Editing a minibinder against a DUF86 protein

The target was a DUF86 domain-containing protein from Schaalia cardiffensis. Its site was a stretch of helices and adjoining loops, where nonpolar side chains lay among charged ones.

The target sequence: MTRESVSVEELIAALNELKAQVEWIVERGHGAFVASTSEAGVLQLAASHAVIRLQAIIEDFPEGFTQNNSDLPFPLVRGMRNRMAHGYHEIDPQILWRTAERDLPDLIESLLHHLDSSQ

The starting binder, 64 residues long: NKEEEMNMGFFEYGAKFMKRKVEEVKRNGGKPSDKDYLEIYMEAEKKYKEIMEEKERLEKLLKQ

A model of the two together, with the target as the first chain:
């Protein structure tokens, strides 16, 4: 039982919620995601926010965690989040799609696995 | 090889640049900053786009 501001249970809950949201986005399909439509724009905003949330969740992990798991792509998550902070430049929808379809689920699962193993 | 890279996800591909750039910053006596992480992303983005453009070009040639 943790006495920190964010517990293991809270991290697991946040990661599972994010996983479900990313899965929902991907279920809409590549075509819907990259089209020149308002729907595609909303899906891309949602995927972008998922990256922002993932970075925030990672920052709530114990100090040293990212250093001890340097095989995971934490610098790219942070870099992509930082790229989004330059608000007049859009992330390429194809890159954002590949990130949502594969990279985010893989990293979220790795983080969930770590939390399960540490209990 | 190029065929493997064409099938990688973006973070999966970018991991190659991630390790090299972080080590380069440390070798120069620094610690990665938010600017360094942005540069890691931007380099990976540029290279990945080149890979995806080459994939599209080759796919068009195979239709001839």
């Amino acid at each position: 039982m943790t006495r920190e501001s964010v517990s293991v249970e809270e991290l697991i809950a946040a990661l599972n919620e994010l996983k479900a949201q990313v899965e929902w986005i991907v279920e809409r399909g590549h075509g819907a995601f990259v089209a020149s439509t308002s729907e595609a724009g909303v899906l891309q905003l949602a995927a972008s926010h998922a990256v922002i949330r993932l970075q925030a969740i990672i920052e709530d992990f114990p100090e040293g965690f990212t250093q001890n798991n340097s095989d995971l792509p934490f610098p790219l998550v942070r870099g992509m989040r930082n790229r989004m902070a330059h608000g007049y430049h859009e992330i390429d929808p194809q890159i954002l799609w590949r990130t949502a379809e594969r990279d985010l689920p893989d990293l979220i699962e790795s983080l969930l696995h770590h939390l399960d193993s540490s209990q | 090889n190029k065929e493997e890279e064409m099938n990688m996800g973006f973070f999966e591909y970018g991991a190659k640049f991630m390790k090299r750039k972080v080590e380069e910053v440390k070798r120069n006596g620094g610690k990665p900053s938010d600017k360094d992480y942005l540069e890691i992303y931007m380099e990976a983005e540029k290279k990945y786009k080149e890979i995806m453009e080459e994939k599209e070009r080759l796919e068009k040639l195979l239709k001839q």

Nothing here was measured; every structure and outcome was computed. Residues numbered 70 and above belong to the target, and all others named belong to the binder. Each candidate was made from the best design so far, called the template.

We begin in the binder's third helix, with Tyr41Met + Tyr48Gln. Tyr41 lay against the target's Gly79, Met80, Arg83 and Ile91, while Tyr48 touched Ile95 and hydrogen-bonded to Arg98. After these edits, the binder showed a large predicted loss in affinity. No reliable bound arrangement emerged. Perhaps the flexible replacements could not cover the surface as the rings had.

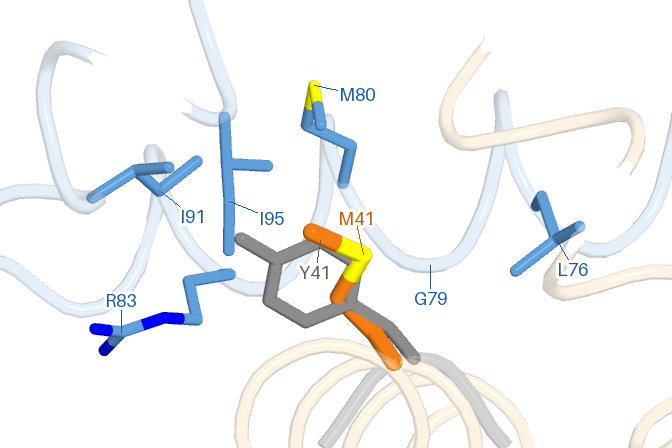
Tyr41Met near target Gly79, Met80 and Arg83, with the old side chain gray, the new one orange and target residues blue. Here and below, any dashes link polar atoms that lie close in one sampled model; the text goes by what most predictions agree on, which may be fewer bonds.

Next came Gly9Ala + Phe11Met. Gly9, in a loop, grazed Arg102 and Asp103. Phe11, in the second helix, nestled among Pro73, Leu76, Val77, Met80 and Thr99, with a backbone hydrogen bond to Asp103. Predicted affinity stood far below the template's, and the binder's placement was uncertain. Methionine is nonpolar but may fill that pocket less well than a flat ring.

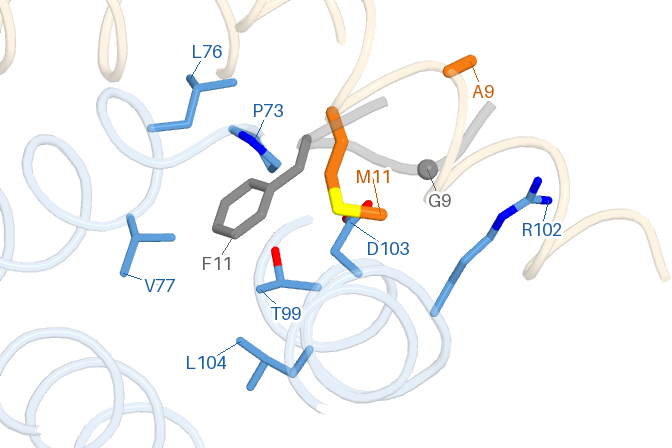
Gly9Ala + Phe11Met laid onto the template's pose, near target Leu76, Arg102 and Asp103.

Phe11Ser + Met18Val changed the same ring along with a second-helix methionine that rested on Pro73, Pro75 and Leu76. The pair was computed to disfavor binding strongly. There was no dependable complex to inspect, but shortening both side chains probably left nonpolar surface uncovered.

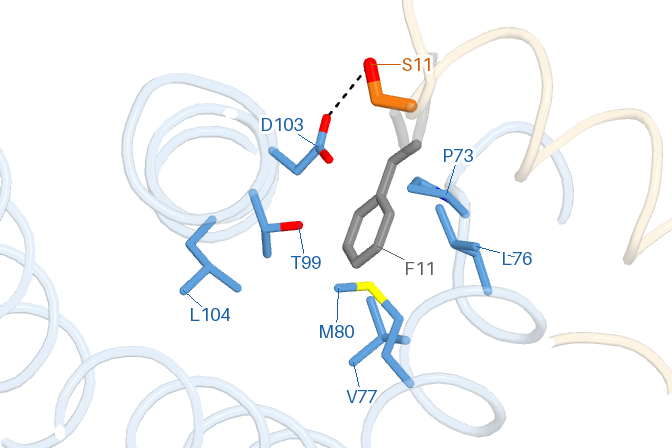
Phe11Ser among target Pro73, Leu76, Val77 and Met80.

Glu12Arg + Tyr41Glu replaced a second-helix glutamate, salt-bridged to Arg102, and the tyrosine over Gly79 and Met80. The variant was modelled as sharply affinity-reducing. Arg12 only brushed Asp103, while Glu41 contacted Leu76, Gly79 and Met80, and both it and binder Glu45 paired with Arg83. Those new salt bridges apparently could not repay losing the old one and putting a charge against nonpolar surface.

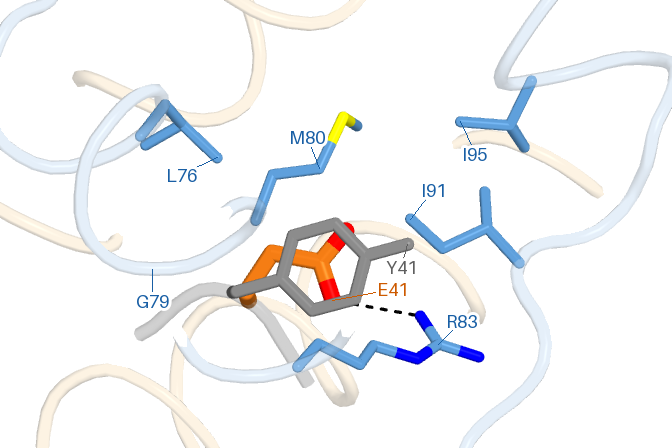
Tyr41Glu beside target Leu76, Gly79, Met80 and Arg83.

Tyr41Leu + Tyr48Trp returned to the tyrosines lying on Met80 and Ile95, respectively. By the model's reckoning, this was a much weaker binder. Leu41 kept Gly79, Met80 and Arg83 but lost Ile91. Trp48 lay against Ile95 and Arg98 without the former hydrogen bond, and Glu45 gained a salt bridge to Arg83. Nonpolar character alone seemed insufficient, though these modest shifts hardly explained so large a drop.

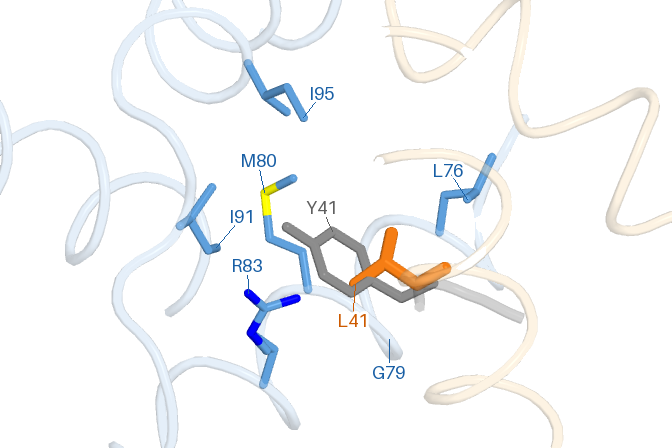
Tyr41Leu with target Met80, Arg83 and Ile91.

Glu5Phe + Phe11Ser combined a first-helix position that had no lasting target contact with the ring beside Leu76 and Val77. A large loss in affinity was predicted, and the binder found no settled position. A phenylalanine added elsewhere apparently could not substitute for the one in the pocket.

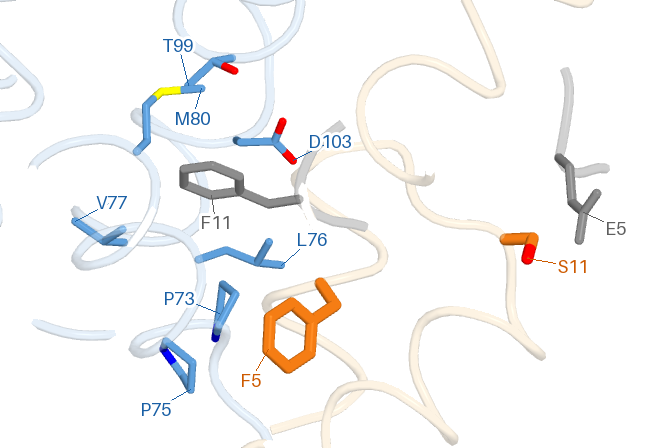
Glu5Phe + Phe11Ser overlaid on the template's pose, with target Pro73, Leu76 and Val77.

Gly9Ala + Phe10Asn altered the loop glycine near Asp103 and its second-helix neighbor, which touched Met80 and Ile95 and made a backbone hydrogen bond to Asp103. Computed affinity fell far below the template's, with no trustworthy placement. Polar asparagine likely suited that greasy patch poorly, although the alanine may have contributed.

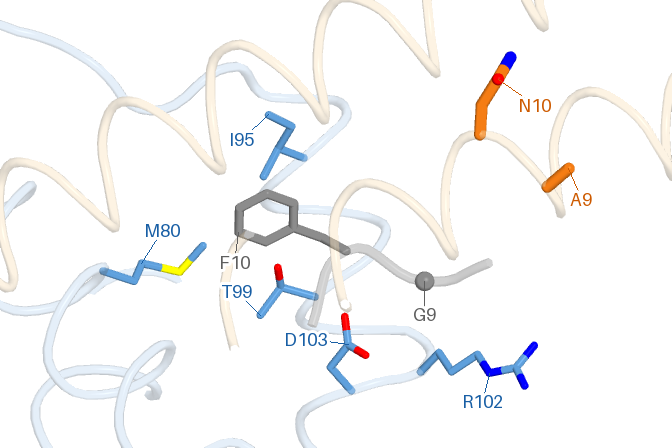
Gly9Ala + Phe10Asn laid onto the template's pose, near target Met80, Ile95 and Asp103.

Gly9Ser + Ala44Leu changed that glycine, at the edge of Arg102 and Asp103, and a third-helix alanine just reaching Leu76. The edits were predicted to favor binding, and this candidate became the template. Ser9 hydrogen-bonded to Asp103, while Leu44 still only skimmed Leu76. Elsewhere, Tyr41 gained Leu76 and Glu45 paired with Arg83. Target Arg98 lost a backbone hydrogen bond with binder Met8, but also the nearby like charge of Lys55. A hydroxyl suits a carboxylate partner, making serine a plausible contributor, but neither edit was tested alone.

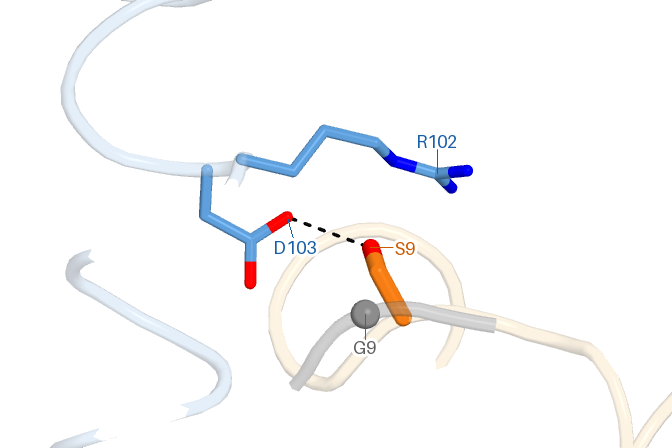
Gly9Ser beside target Arg102 and Asp103.

On this template, Glu12Gln + Glu45Val replaced glutamates paired with Arg102 and Arg83, respectively; Glu45, in the third helix, also touched Ile95. The change was computed to reduce affinity greatly, and no convincing complex formed. Neutralizing both acids probably weakened the attraction to the target's arginines.

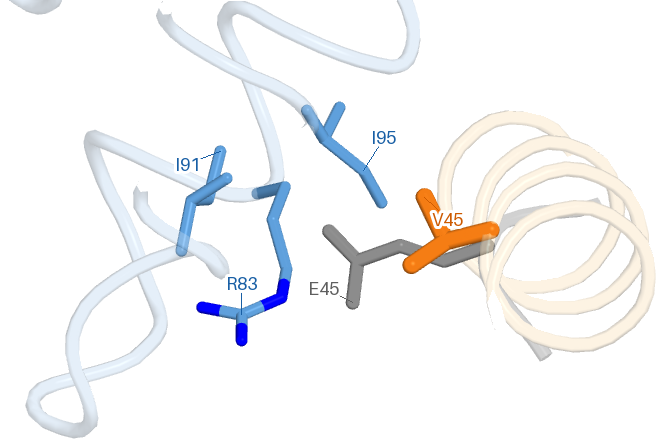
Glu45Val overlaid on the template's pose, near target Arg83, Ile91 and Ile95.

Glu12Gln + Tyr48Phe again changed the partner of Arg102, and took the hydroxyl off the ring lying on Ile95. The model judged this a far weaker binder. Gln12 merely grazed Asp103. Phe48 and binder Met52 both contacted Ile95 and Arg98, while Tyr41 slipped off Leu76. Since the ring still packed, the missing salt bridge was a reasonable suspect, though an unproven one.

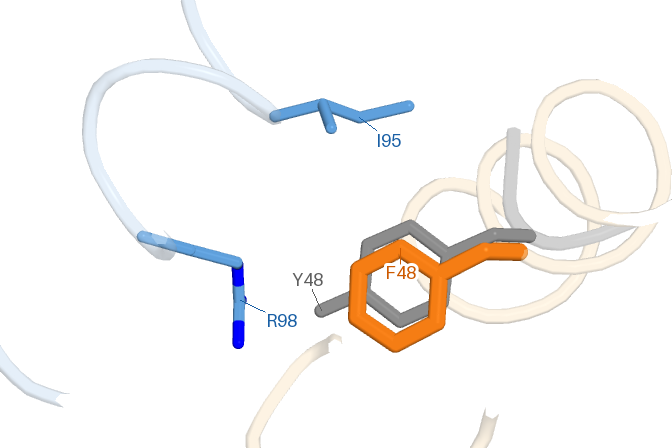
Tyr48Phe beside target Ile95 and Arg98.

Ala15Lys + Arg20Glu lay in the second helix, where Ala15 touched Pro73 and Arg20 had no regular target partner. The binder showed a predicted gain in affinity, and both edits joined the template. Lys15 kept Pro73 and hydrogen-bonded to the backbone of Asp71. Binder Lys19 gained a hydrogen bond to Ser70, Leu44 settled onto Leu76 as Tyr41 left it, and Lys55 again neared Arg98. Lysine's long stem and terminal amine plausibly extended the interface to the target loop, though Glu20 could have helped indirectly.

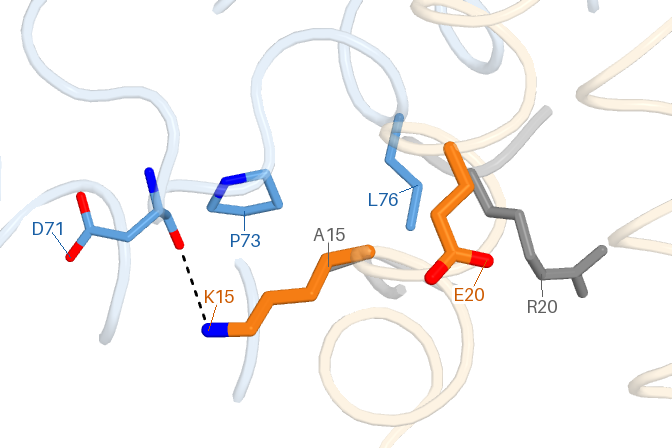
Ala15Lys + Arg20Glu, with target Asp71, Pro73 and Leu76.

Phe11Val + Leu38Asp changed the pocket ring, which now also reached Leu104, and a third-helix leucine against Asn82, Arg83 and His86. Expected affinity stood far below the new template's, and the binding geometry was unresolved. Valine was probably too short for the pocket, and aspartate a poor substitute for leucine's packing, even near an arginine.

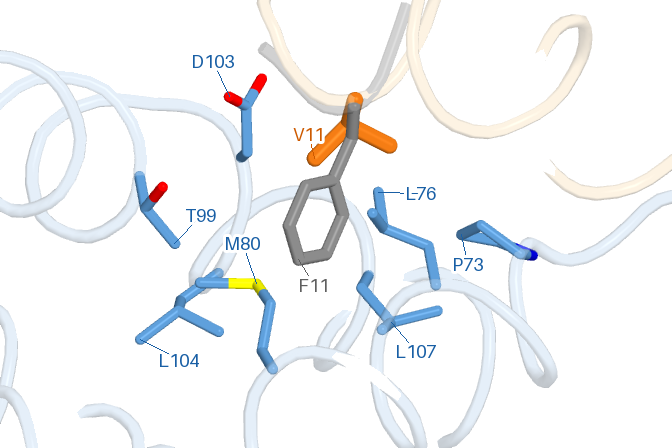
Phe11Val among target Pro73, Leu76, Thr99 and Leu104.

Phe11Ser + Tyr41Leu exchanged the ring beside Val77 and Leu104 and the ring across Gly79, Met80 and Arg83. In the prediction, this heavily disfavored binding. The binder could not be placed with any assurance, consistent with losing an aromatic support from each contacting helix.

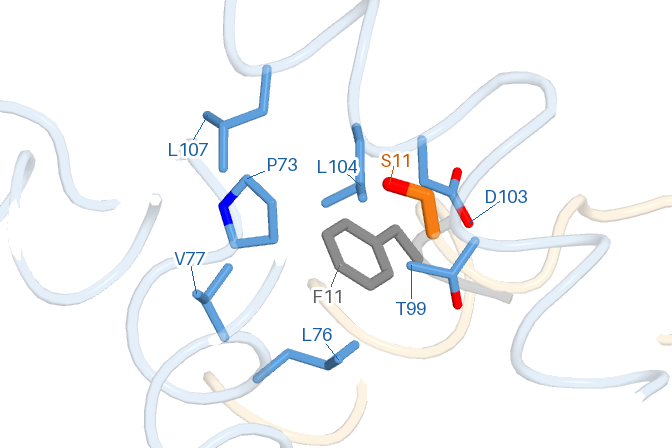
Phe11Ser laid onto the template's pose, among target Leu76, Val77 and Leu104.

Met18Val + Tyr41Leu kept Phe11, changing instead the methionine on Pro75 and Leu76 and the tyrosine on Met80. The variant was modelled as strongly affinity-reducing, with no clear bound arrangement. Phe11 apparently could not compensate when these other side chains were shortened.

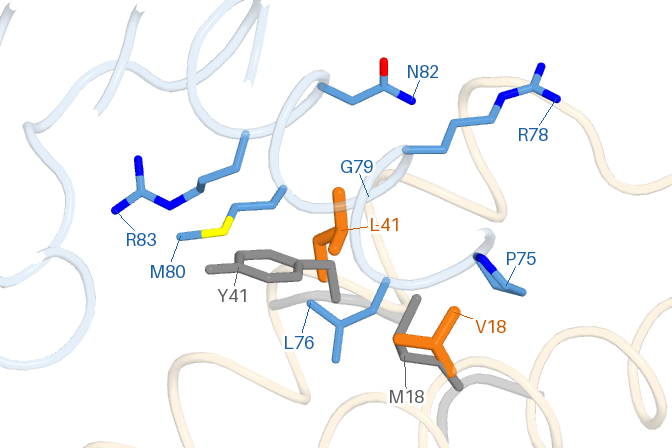
Met18Val + Tyr41Leu overlaid on the template's pose, near target Pro75, Leu76, Met80 and Arg83.

Phe10Val + Glu45Asn replaced the ring spanning Leu76, Met80 and Ile95 and the acid paired with Arg83. By the model's estimate, binding was much weaker. Both new residues touched Ile95, and Val10 kept the backbone hydrogen bond to Asp103. However, Val10 missed Leu76 and Met80, the salt bridge vanished, and Lys19 released Ser70. Reduced reach and lost charge may both have mattered.

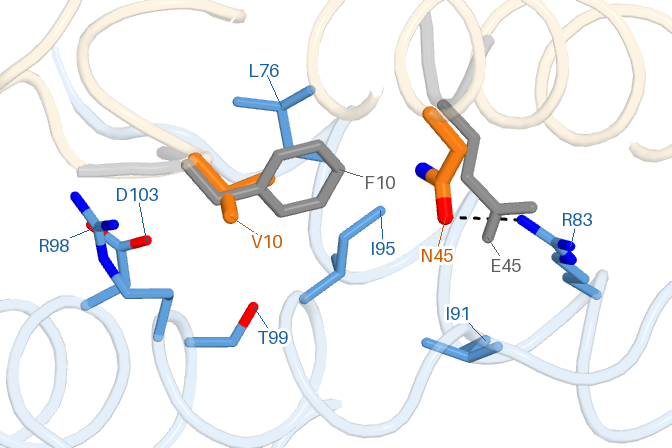
Phe10Val + Glu45Asn with target Leu76, Arg83, Ile95 and Asp103.

Gly14Ala + Lys49Arg involved a second-helix glycine in faint contact with Leu76 and a third-helix lysine that paired with Asp92 and leaned on Ile95. A large loss in affinity was computed. Ala14 and Tyr41 now met Leu76, while Leu44 lost it. Arg49 kept the salt bridge but left Ile95. The added methyl may have disturbed a close fit, but the contacts did not clearly account for the size of the effect.

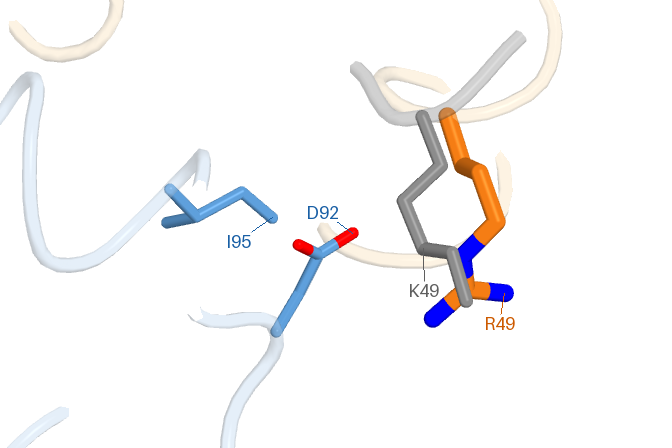
Lys49Arg beside target Asp92 and Ile95.

Phe11Arg + Gly14Tyr changed the pocket ring and that same glycine, both bordering Leu76. Predicted affinity lay far below the template's, and no credible complex emerged. A charge in a largely nonpolar pocket was probably costly, and tyrosine may have crowded the space glycine left open.

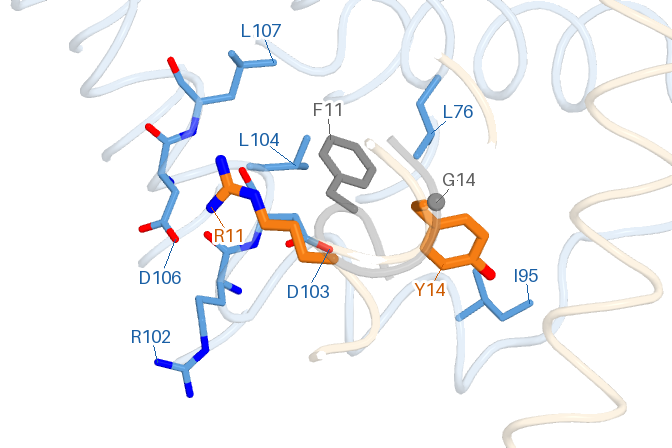
Phe11Arg + Gly14Tyr laid onto the template's pose, near target Leu76, Asp103 and Leu104.

Met18Phe + Met52Gln replaced the methionine on Pro75 and Leu76 and a third-helix methionine against Gln94, Ile95 and Arg98. The pair had a roughly neutral predicted influence on binding, so the template stayed. Phe18 kept the same partners, while Gln52 touched and hydrogen-bonded to Arg98 but left Gln94 and Ile95. Elsewhere, Phe10 lost Leu76, Lys19 lost Ser70, and Met42 lost Arg83. Retained bulk and the new hydrogen bond may have balanced those losses.

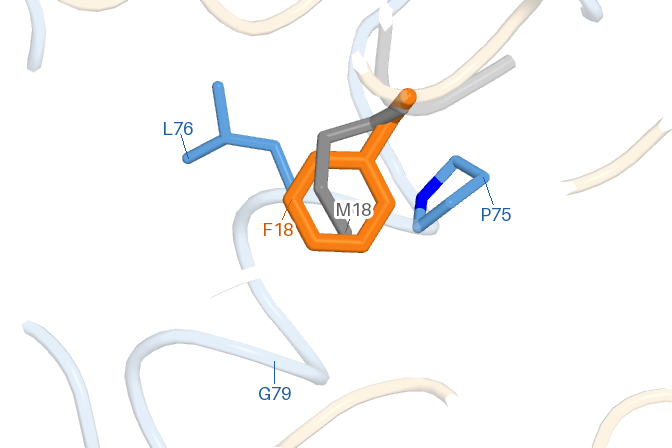
Met18Phe beside target Pro75, Leu76 and Gly79.

The best design therefore carried Gly9Ser + Ala15Lys + Arg20Glu + Ala44Leu. It was predicted to bind far better than the start, and its interface was modelled with confidence.

Its sequence: NKEEEMNMSFFEYGKKFMKEKVEEVKRNGGKPSDKDYLEIYMELEKKYKEIMEEKERLEKLLKQ

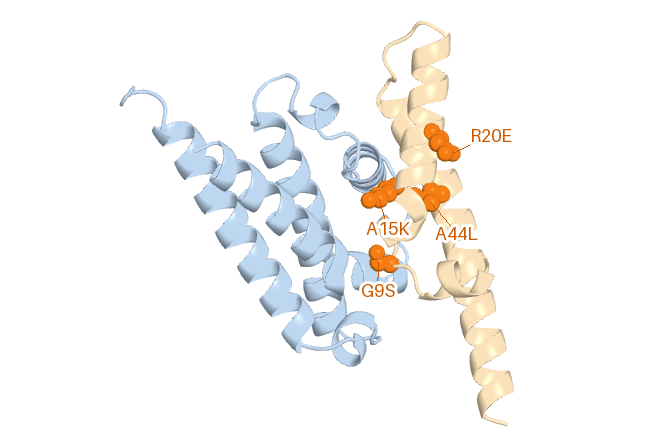
The whole final complex, with the target pale blue, the binder pale orange and side chains that differ from the start as orange spheres.

So what does this target want? Because edits came in pairs, the lessons for single positions are inferences. The predictions favored an aromatic core on the binder: Phe11 in the pocket by Leu76, Val77 and Leu104, Phe10 across Met80 and Ile95, and Tyr41 over Gly79, Met80 and Arg83. Beside it they favored nonpolar bulk at position 18, where methionine or phenylalanine seemed acceptable, with Leu38, Leu44 and Tyr48 extending the packing.

Around that core, they favored matched polar groups: Ser9 for Asp103, Lys15 and Lys19 for the loop at Asp71 and Ser70, Glu45 for Arg83, and Lys49 for Asp92. Keeping Glu12 was also favored, although its salt bridge was not among the final contacts. The predictions went against candidates that shrank the core rings or made them polar, removed the acids at 12 or 45, or enlarged Gly14. Both predicted gains came with the core left intact and hydrogen bonds added at its rim.